Nanobody variants against a deazaflavin-dependent oxidoreductase

The target was a deazaflavin-dependent oxidoreductase of the nitroreductase family, from Nonomuraea.

Target sequence: MSDLVITTVGRKTGRLRTTTHAYSSDDGHLVLIGPGSERGPHLPGWYRDLVAHPEAEVQLGDKKLHVRAHTAHGAERRRLWNELVASRPVYQRYANAARGEIPVVVLEETA

Starting nanobody, numbered sequentially along the chain: QVQLVESGGGLVQPGGSLRLSCAASGFTIRDNYMTWVRQAPGKGPEWIAVIFPLGGTVRTDSTKGRFTISRDNAKNTLYLQMTSLKPEDTALYYCAKVDPNSAEFAYRGPGTQVTVSS

Co-folded model of the target and the binder:
């Protein structure tokens, strides 16, 4: 399916970081997961950027959106994770390879 | 040809305010990531703030919210509003056009000097 391109801002450096992700839609919001590719406690840079600076710009094909991110917790995370795994069972394999809980990030378009 | 020209610097007393301007030509600031950076004597460059093409902004924590990036798209001009200035804010301030998808360096202006001294 289509990927989204997100541009985030480094907390200390202010450097722009552009990364590409598969995404899901949930009630008009965009949902990303952090990759389980890191085999330690290290979180991906794009996620750490969004924790520090939740404002970002997203490109979906030809459309650009400004978004604000939050990390899903508790009941929200459980619901989103179950839906992600149901639609793409490979996410469970990612979770099995990760040392910690994979972050689930919700991107909300801002007006 | 891309050109950026900063102005509005000068000598100011601690606690004062300045507004820096960055006039852009050769491109439209609305469509680009724009940033303010400062460089104090003997130090490396320090990022201050970024404005996204769609108008969102992010600023560095180190200035404690005293500096605000903005723009006037009709004048193709970027601004940095500085308040509660301190001697440690003394630096050369410059604006830059940043491309998030390129390994090339940002285009930047020659800068405007800000000196905060009693």

All structures and binding outcomes described here were computed rather than measured.

The first design carried Y33W/V58T, and the predicted effect was negative. In the binder's CDR1, Tyr33 had rested against target Thr7 and Leu16 and hydrogen-bonded to target Glu57. Tryptophan touched all three but lost the bond. In CDR2, Thr58 kept valine's contact with target Val9 and replaced packing against target His53 with a hydrogen bond. Either loss may have mattered, and the starting nanobody remained the running best.

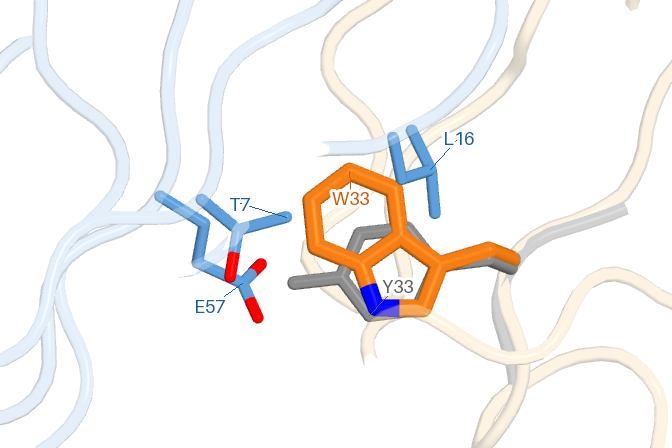
Y33W beside target Thr7, Leu16 and Glu57, with the old side chain gray, the new one orange and target residues blue. Each close-up shows one of several predicted models, with close polar atoms joined by dashes; a bond that most other predictions lack is treated as absent in the text.

F52K/T57H/R59Y, all in CDR2, had a strongly negative predicted effect. The binder's Phe52 had covered target Val9, Ala56, Glu57 and His66, whereas its Thr57 and Arg59 only grazed the surface. The variant could not be placed reliably, so its contacts were unknown, but putting a charge where an aromatic ring had packed was a plausible cause.

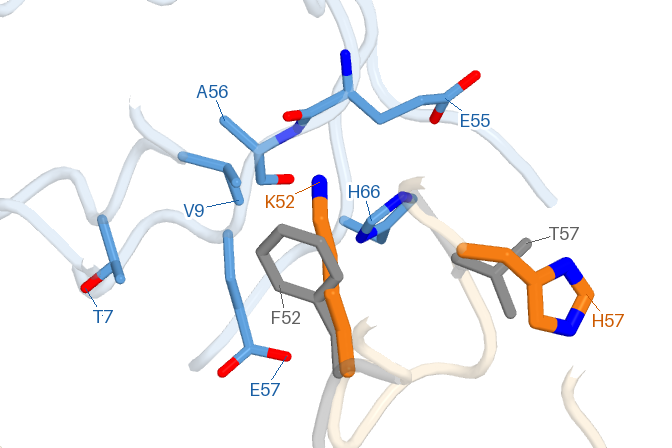
F52K and T57H, laid onto the earlier pose, near target Val9, Glu55, Ala56, Glu57 and His66.

For P53Y/V58N/P100L, the predicted effect was also strongly negative, and no dependable binding arrangement emerged. The binder's Pro53 had touched target Glu57, its Val58 had met target Val9 and His53, and its Pro100, in CDR3, had lain against target Leu16. Removing both prolines may have loosened the loops, while asparagine put a polar amide at a partly nonpolar contact.

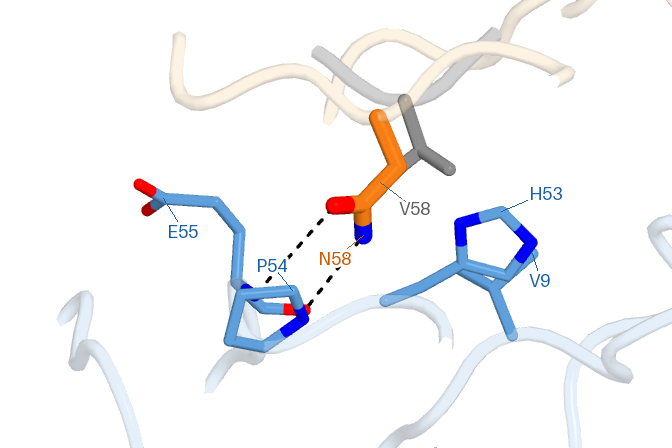
V58N with target Val9, His53, Pro54 and Glu55.

The next design, Y33I/L54N, had a strongly negative predicted effect and an uncertain placement. Isoleucine could not supply tyrosine's hydrogen bond to target Glu57. The binder's Leu54 had bonded to that glutamate through its backbone and lain along target Lys64, Leu65 and His66, so the substitutions altered two partners of the same acidic residue.

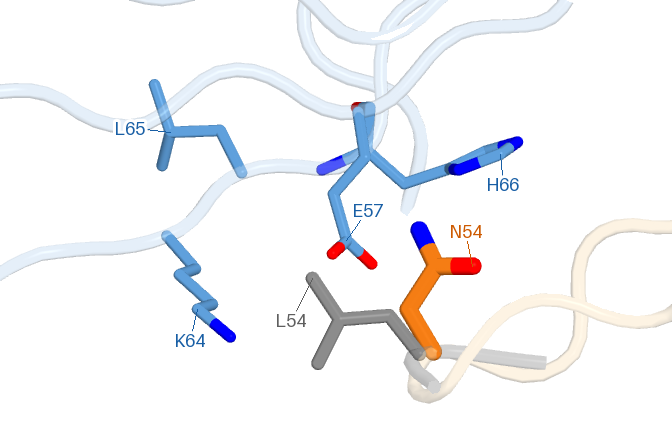
L54N, laid onto the earlier pose, with target Glu57, Lys64, Leu65 and His66.

With P53I/T57I/S102A, the predicted effect was positive, and this design became the running best. Where proline had simply touched target Glu57, the binder's Ile53 made a backbone hydrogen bond to it and reached target Lys64. Proline lacks a backbone NH, so replacing it probably supplied a donor for the carboxylate. The binder's Ile57 still only brushed target Glu55, and its Ala102 made no lasting contact. Elsewhere, framework Trp47 gained contact with target His53 and binder Phe52 with target Glu55, while binder Pro100 lost its backbone bond to target Thr18.

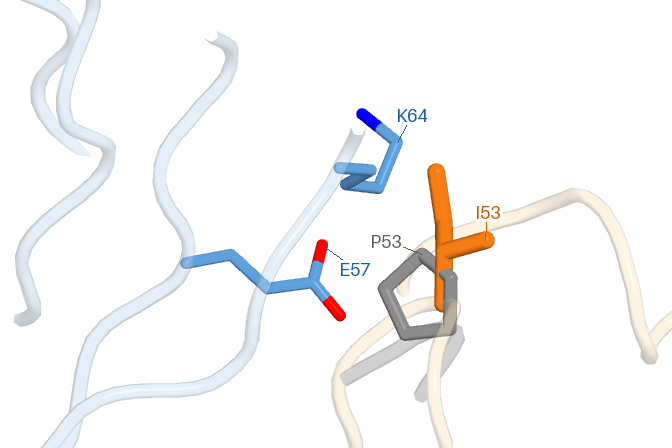
P53I beside target Glu57 and Lys64.

V98E/A102S/F105Y, made in the CDR3 of that design, had an essentially neutral predicted effect and was not kept. The binder's Glu98 leaned on target Leu16 as valine had, and positions 102 and 105 still had no stable partner. A new contact between binder Val50 and target Val9 brought no evident net benefit.

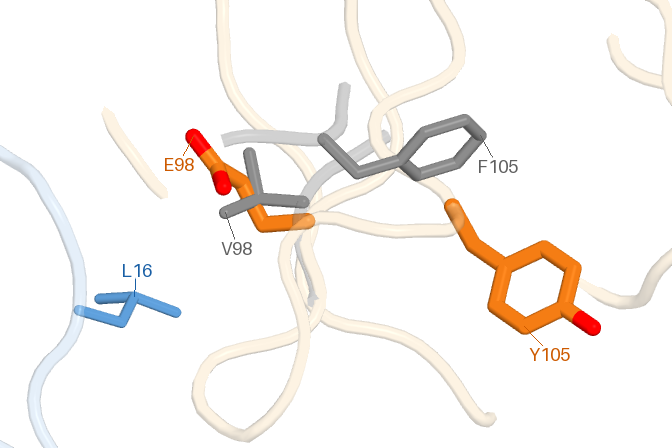
V98E and F105Y with target Leu16.

The predicted effect of L54Q/V58H/R59S was strongly negative. The binder's Gln54 kept the backbone bond to target Glu57 but lost contact with target His66. Its His58 added a hydrogen bond to target His53, while its Ser59 and Trp47 lost touch with that residue and its Phe52 with target Glu55. The added bond apparently could not make up for poorer packing.

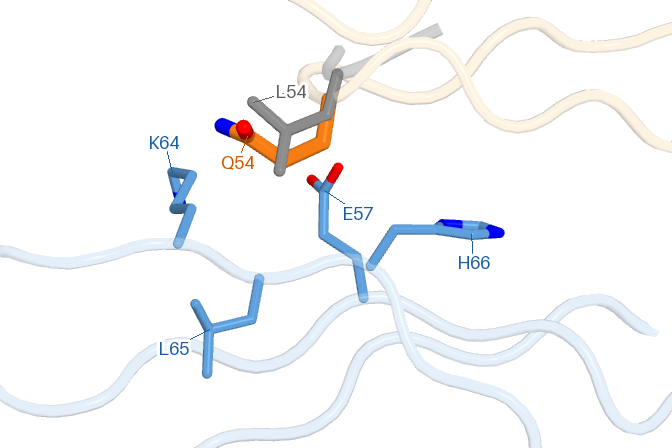
L54Q with target Glu57, Lys64, Leu65 and His66.

F52Y/I53F/L54F enlarged three consecutive CDR2 residues, with a strongly negative predicted effect. The original trio had fitted around target Glu57 and the strand from Lys64 to His66. Crowding was a reasonable explanation, although no trustworthy model of the complex was obtained to confirm it.

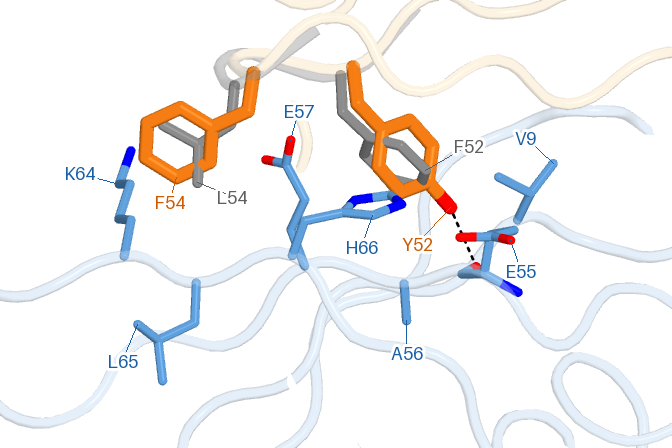
F52Y and L54F near target Val9, Glu57, Lys64 and His66.

For I53Y/P100K, the predicted effect was negative. The binder's Tyr53 preserved both the backbone bond to target Glu57 and the contact with target Lys64. Its Lys100 stayed on target Leu16, giving up proline's contact with target Thr7 and forming a backbone bond to target Thr18. This modest exchange did not clearly explain the decline.

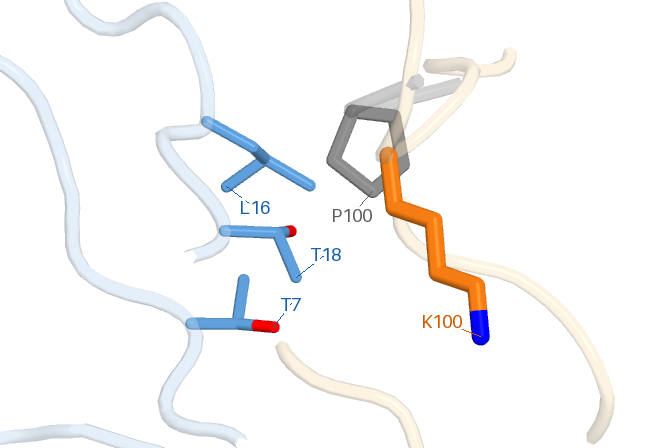
P100K with target Thr7, Leu16 and Thr18.

F52D/I53R/E104W gave a strongly negative predicted effect and left the binding geometry unresolved. Charged side chains replaced two hydrophobic CDR2 residues, potentially setting aspartate against target Glu57 and arginine against target Lys64, both repulsive pairings. The binder's Glu104 had only skimmed target Arg15, and the part played by tryptophan could not be separated out.

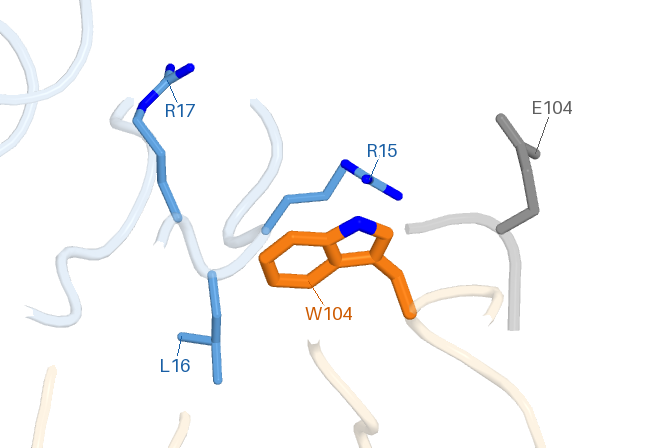
E104W, laid onto the earlier pose, near target Arg15, Leu16 and Arg17.

I53P/I57T restored two starting residues, and the predicted effect was negative. With proline back, binder position 53 lost its backbone bond to target Glu57 and its contact with target Lys64, although binder Tyr33 gained a bond to target Thr7. Because the binder's Ala102 was retained, this comparison showed the value of the isoleucine pair. Position 53 was the likelier contributor, since position 57 hardly met the target in either form.

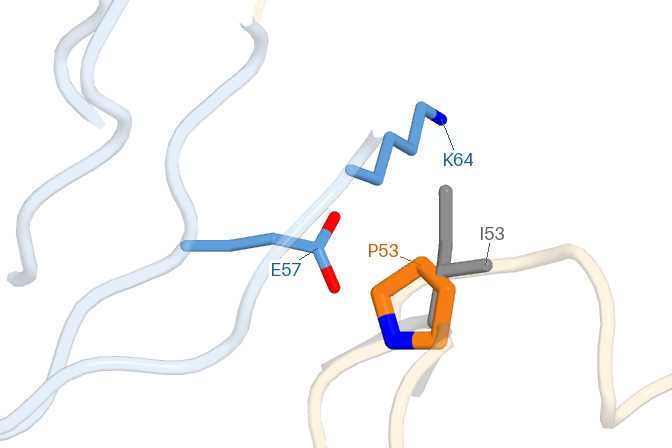
I53P beside target Glu57 and Lys64.

In the design with I53T/L54F/V58I, the predicted effect was strongly negative, and the nanobody found no convincing position. The substitutions put a smaller, polar residue by target Lys64 and added bulk toward target His66 and Val9. Both designs containing binder Phe54 had now fared badly, which suggested a poor fit for the ring, though neither tested it alone.

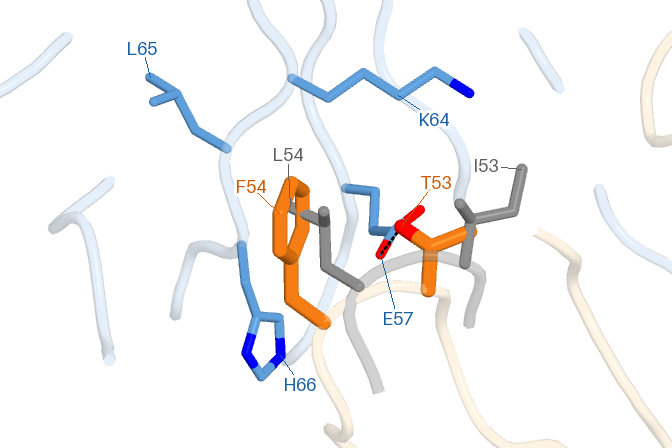
L54F and I53T with target Glu57, Lys64, Leu65 and His66.

I53Y/P100L/E104Q had a negative predicted effect. The binder's Tyr53 again kept isoleucine's contacts, and its Leu100 held target Leu16 but lost target Thr7. Its Gln104 settled against target Arg15 and bonded to the backbone of target Leu16. Those gains were insufficient, perhaps because proline's rigidity helped shape CDR3 or because tyrosine carried a cost that the contacts did not reveal.

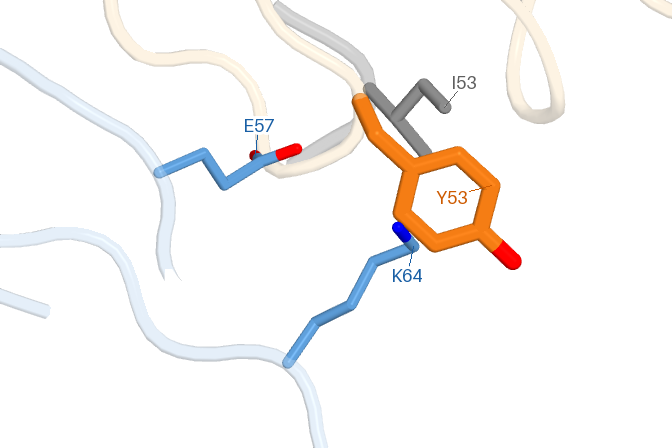
I53Y beside target Glu57 and Lys64.

With F52H/N101D, the predicted effect was strongly negative, and the complex could not be modelled with confidence. The binder's Asn101 had made only glancing contact with target Thr18, so suspicion fell mainly on position 52. Histidine is aromatic but smaller and more polar than phenylalanine, and may have covered target Val9 and Ala56 less well.

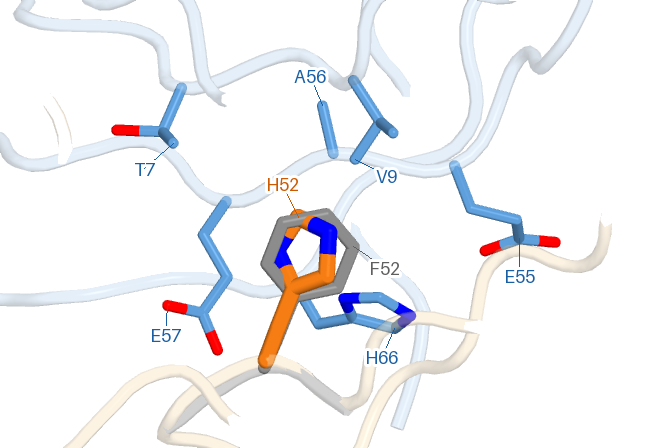
F52H among target Val9, Glu55, Ala56, Glu57 and His66.

V98E/D99E had a positive predicted effect and was carried forward into the running best. The binder's Glu98 kept valine's contact with target Leu16, bonded to that residue's backbone and formed a salt bridge with target Arg15. Its Glu99 only brushed the arginine, where aspartate had made no steady contact. Binder Asn101 also gained hydrogen bonds to the backbone of target Leu16 and Thr18, and binder Val50 met target Val9. V98E had made no salt bridge in its earlier combination, so D99E may have helped CDR3 settle along this strand.

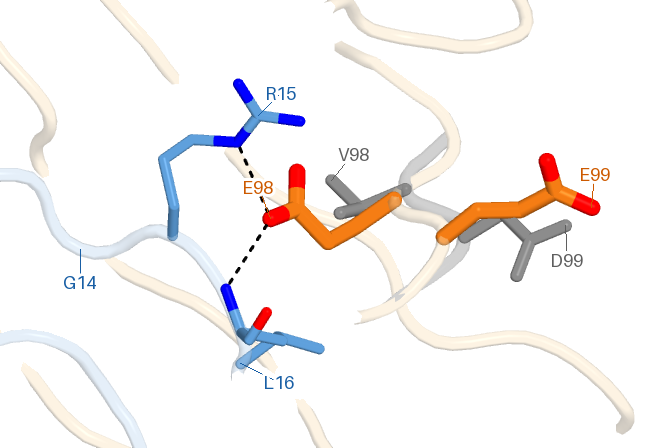
V98E and D99E with target Gly14, Arg15 and Leu16.

On this new background, the predicted effect of Y33R/A103Y was strongly negative, with no reliable placement. Arginine might have paired with target Glu57, but it removed the ring that had lain on target Thr7 and Leu16. The binder's Ala103 had bonded through its backbone to target Arg15, a close approach that a bulky tyrosine could have disturbed.

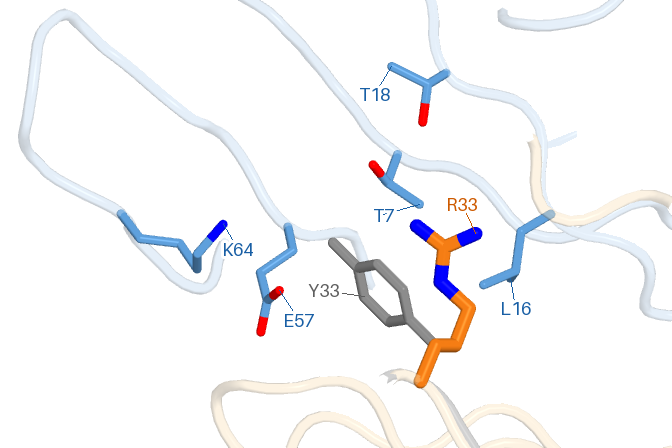
Y33R, laid onto the earlier pose, near target Thr7, Leu16, Glu57 and Lys64.

R59D/E99Q was about neutral in its predicted effect, leaving the running best unchanged. Before and after, binder position 59 only grazed target His53, and position 99 only grazed target Arg15. Tolerance of these charge changes suggested that both sites were peripheral and that a negative charge at position 99 was not essential.

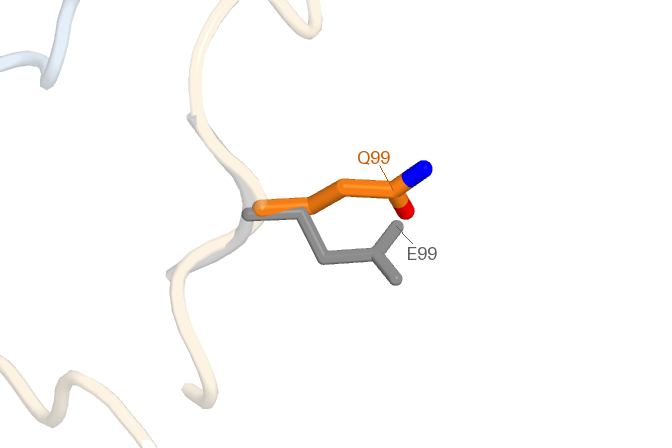
E99Q, with no target residue near enough to be drawn.

For L54K/V58L/E104S, the predicted effect was strongly negative. The binder's Lys54 retained the backbone bond to target Glu57 but lost target Leu65 and His66, and its charge may have been unwelcome beside target Lys64. Binder Leu58 extended to target Glu55, while binder Val50 came away from target Val9 and Leu16, suggesting a shifted fit. Binder Ser104, like the glutamate before it, scarcely met target Arg15.

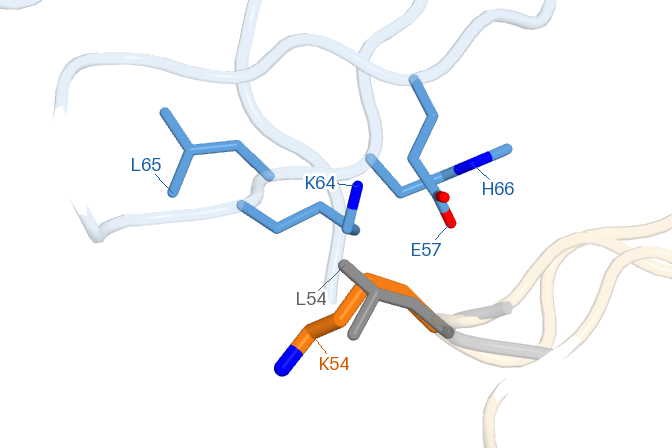
L54K with target Glu57, Lys64, Leu65 and His66.

L54S/A102S/F105Y had a positive predicted effect and became the running best. The binder's Ser54 kept leucine's contacts and backbone bond, and its hydroxyl added a hydrogen bond to target Glu57. Binder Tyr33 gained packing against that glutamate and a bond to target Lys64, while binder Phe52 lost target His66. In CDR3, Ser102 gave up a backbone bond to target Arg15, and Tyr105 lay against the arginine as phenylalanine had. The new bond from Ser54 was a plausible source of the gain, but that substitution was not tested alone.

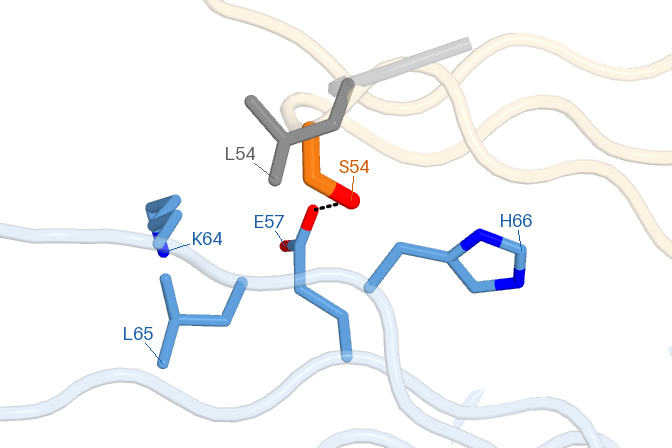
L54S with target Glu57, Lys64, Leu65 and His66.

This design was the best overall, and its predicted binding was far better than that of the starting nanobody. It carried P53I/L54S/T57I/V98E/D99E/F105Y, with position 102 back at serine.

Final sequence: QVQLVESGGGLVQPGGSLRLSCAASGFTIRDNYMTWVRQAPGKGPEWIAVIFISGGIVRTDSTKGRFTISRDNAKNTLYLQMTSLKPEDTALYYCAKEEPNSAEYAYRGPGTQVTVSS

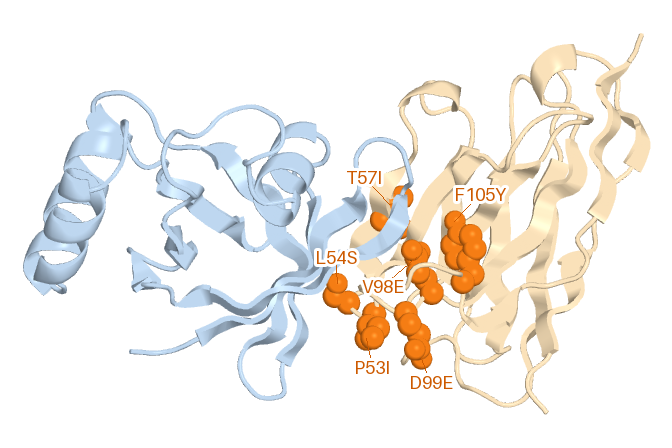
The whole final complex, with the target pale blue, the binder pale orange and the side chains that differ from the start as orange spheres.

Taken together, the predictions favored a binder that surrounded target Glu57 with hydrogen-bond donors: tyrosine at position 33, the backbone at positions 53 and 54, and a small hydroxyl side chain at 54. Isoleucine at binder position 53 suited the neighboring target Lys64. Around target Val9, they favored hydrophobic cover from the binder's Trp47, Val50, Phe52 and Val58. Along the target strand from Arg15 to Thr18, they favored a CDR3 with glutamate at 98 and asparagine at 101 to bond with the backbone, proline at 100 against target Leu16, and a small residue at 103 and an aromatic one at 105 beside target Arg15. Binder positions 59, 99 and 102 appeared more permissive.

The predictions disfavored designs that replaced the binder's Tyr33, Phe52, Val58 or Pro100, returned proline to position 53, or put asparagine, glutamine, lysine or phenylalanine at position 54. Each of these substitutions came with others, so the individual preferences remained inferences. New hydrogen bonds tended to accompany better predicted binding when the surrounding packing was largely preserved.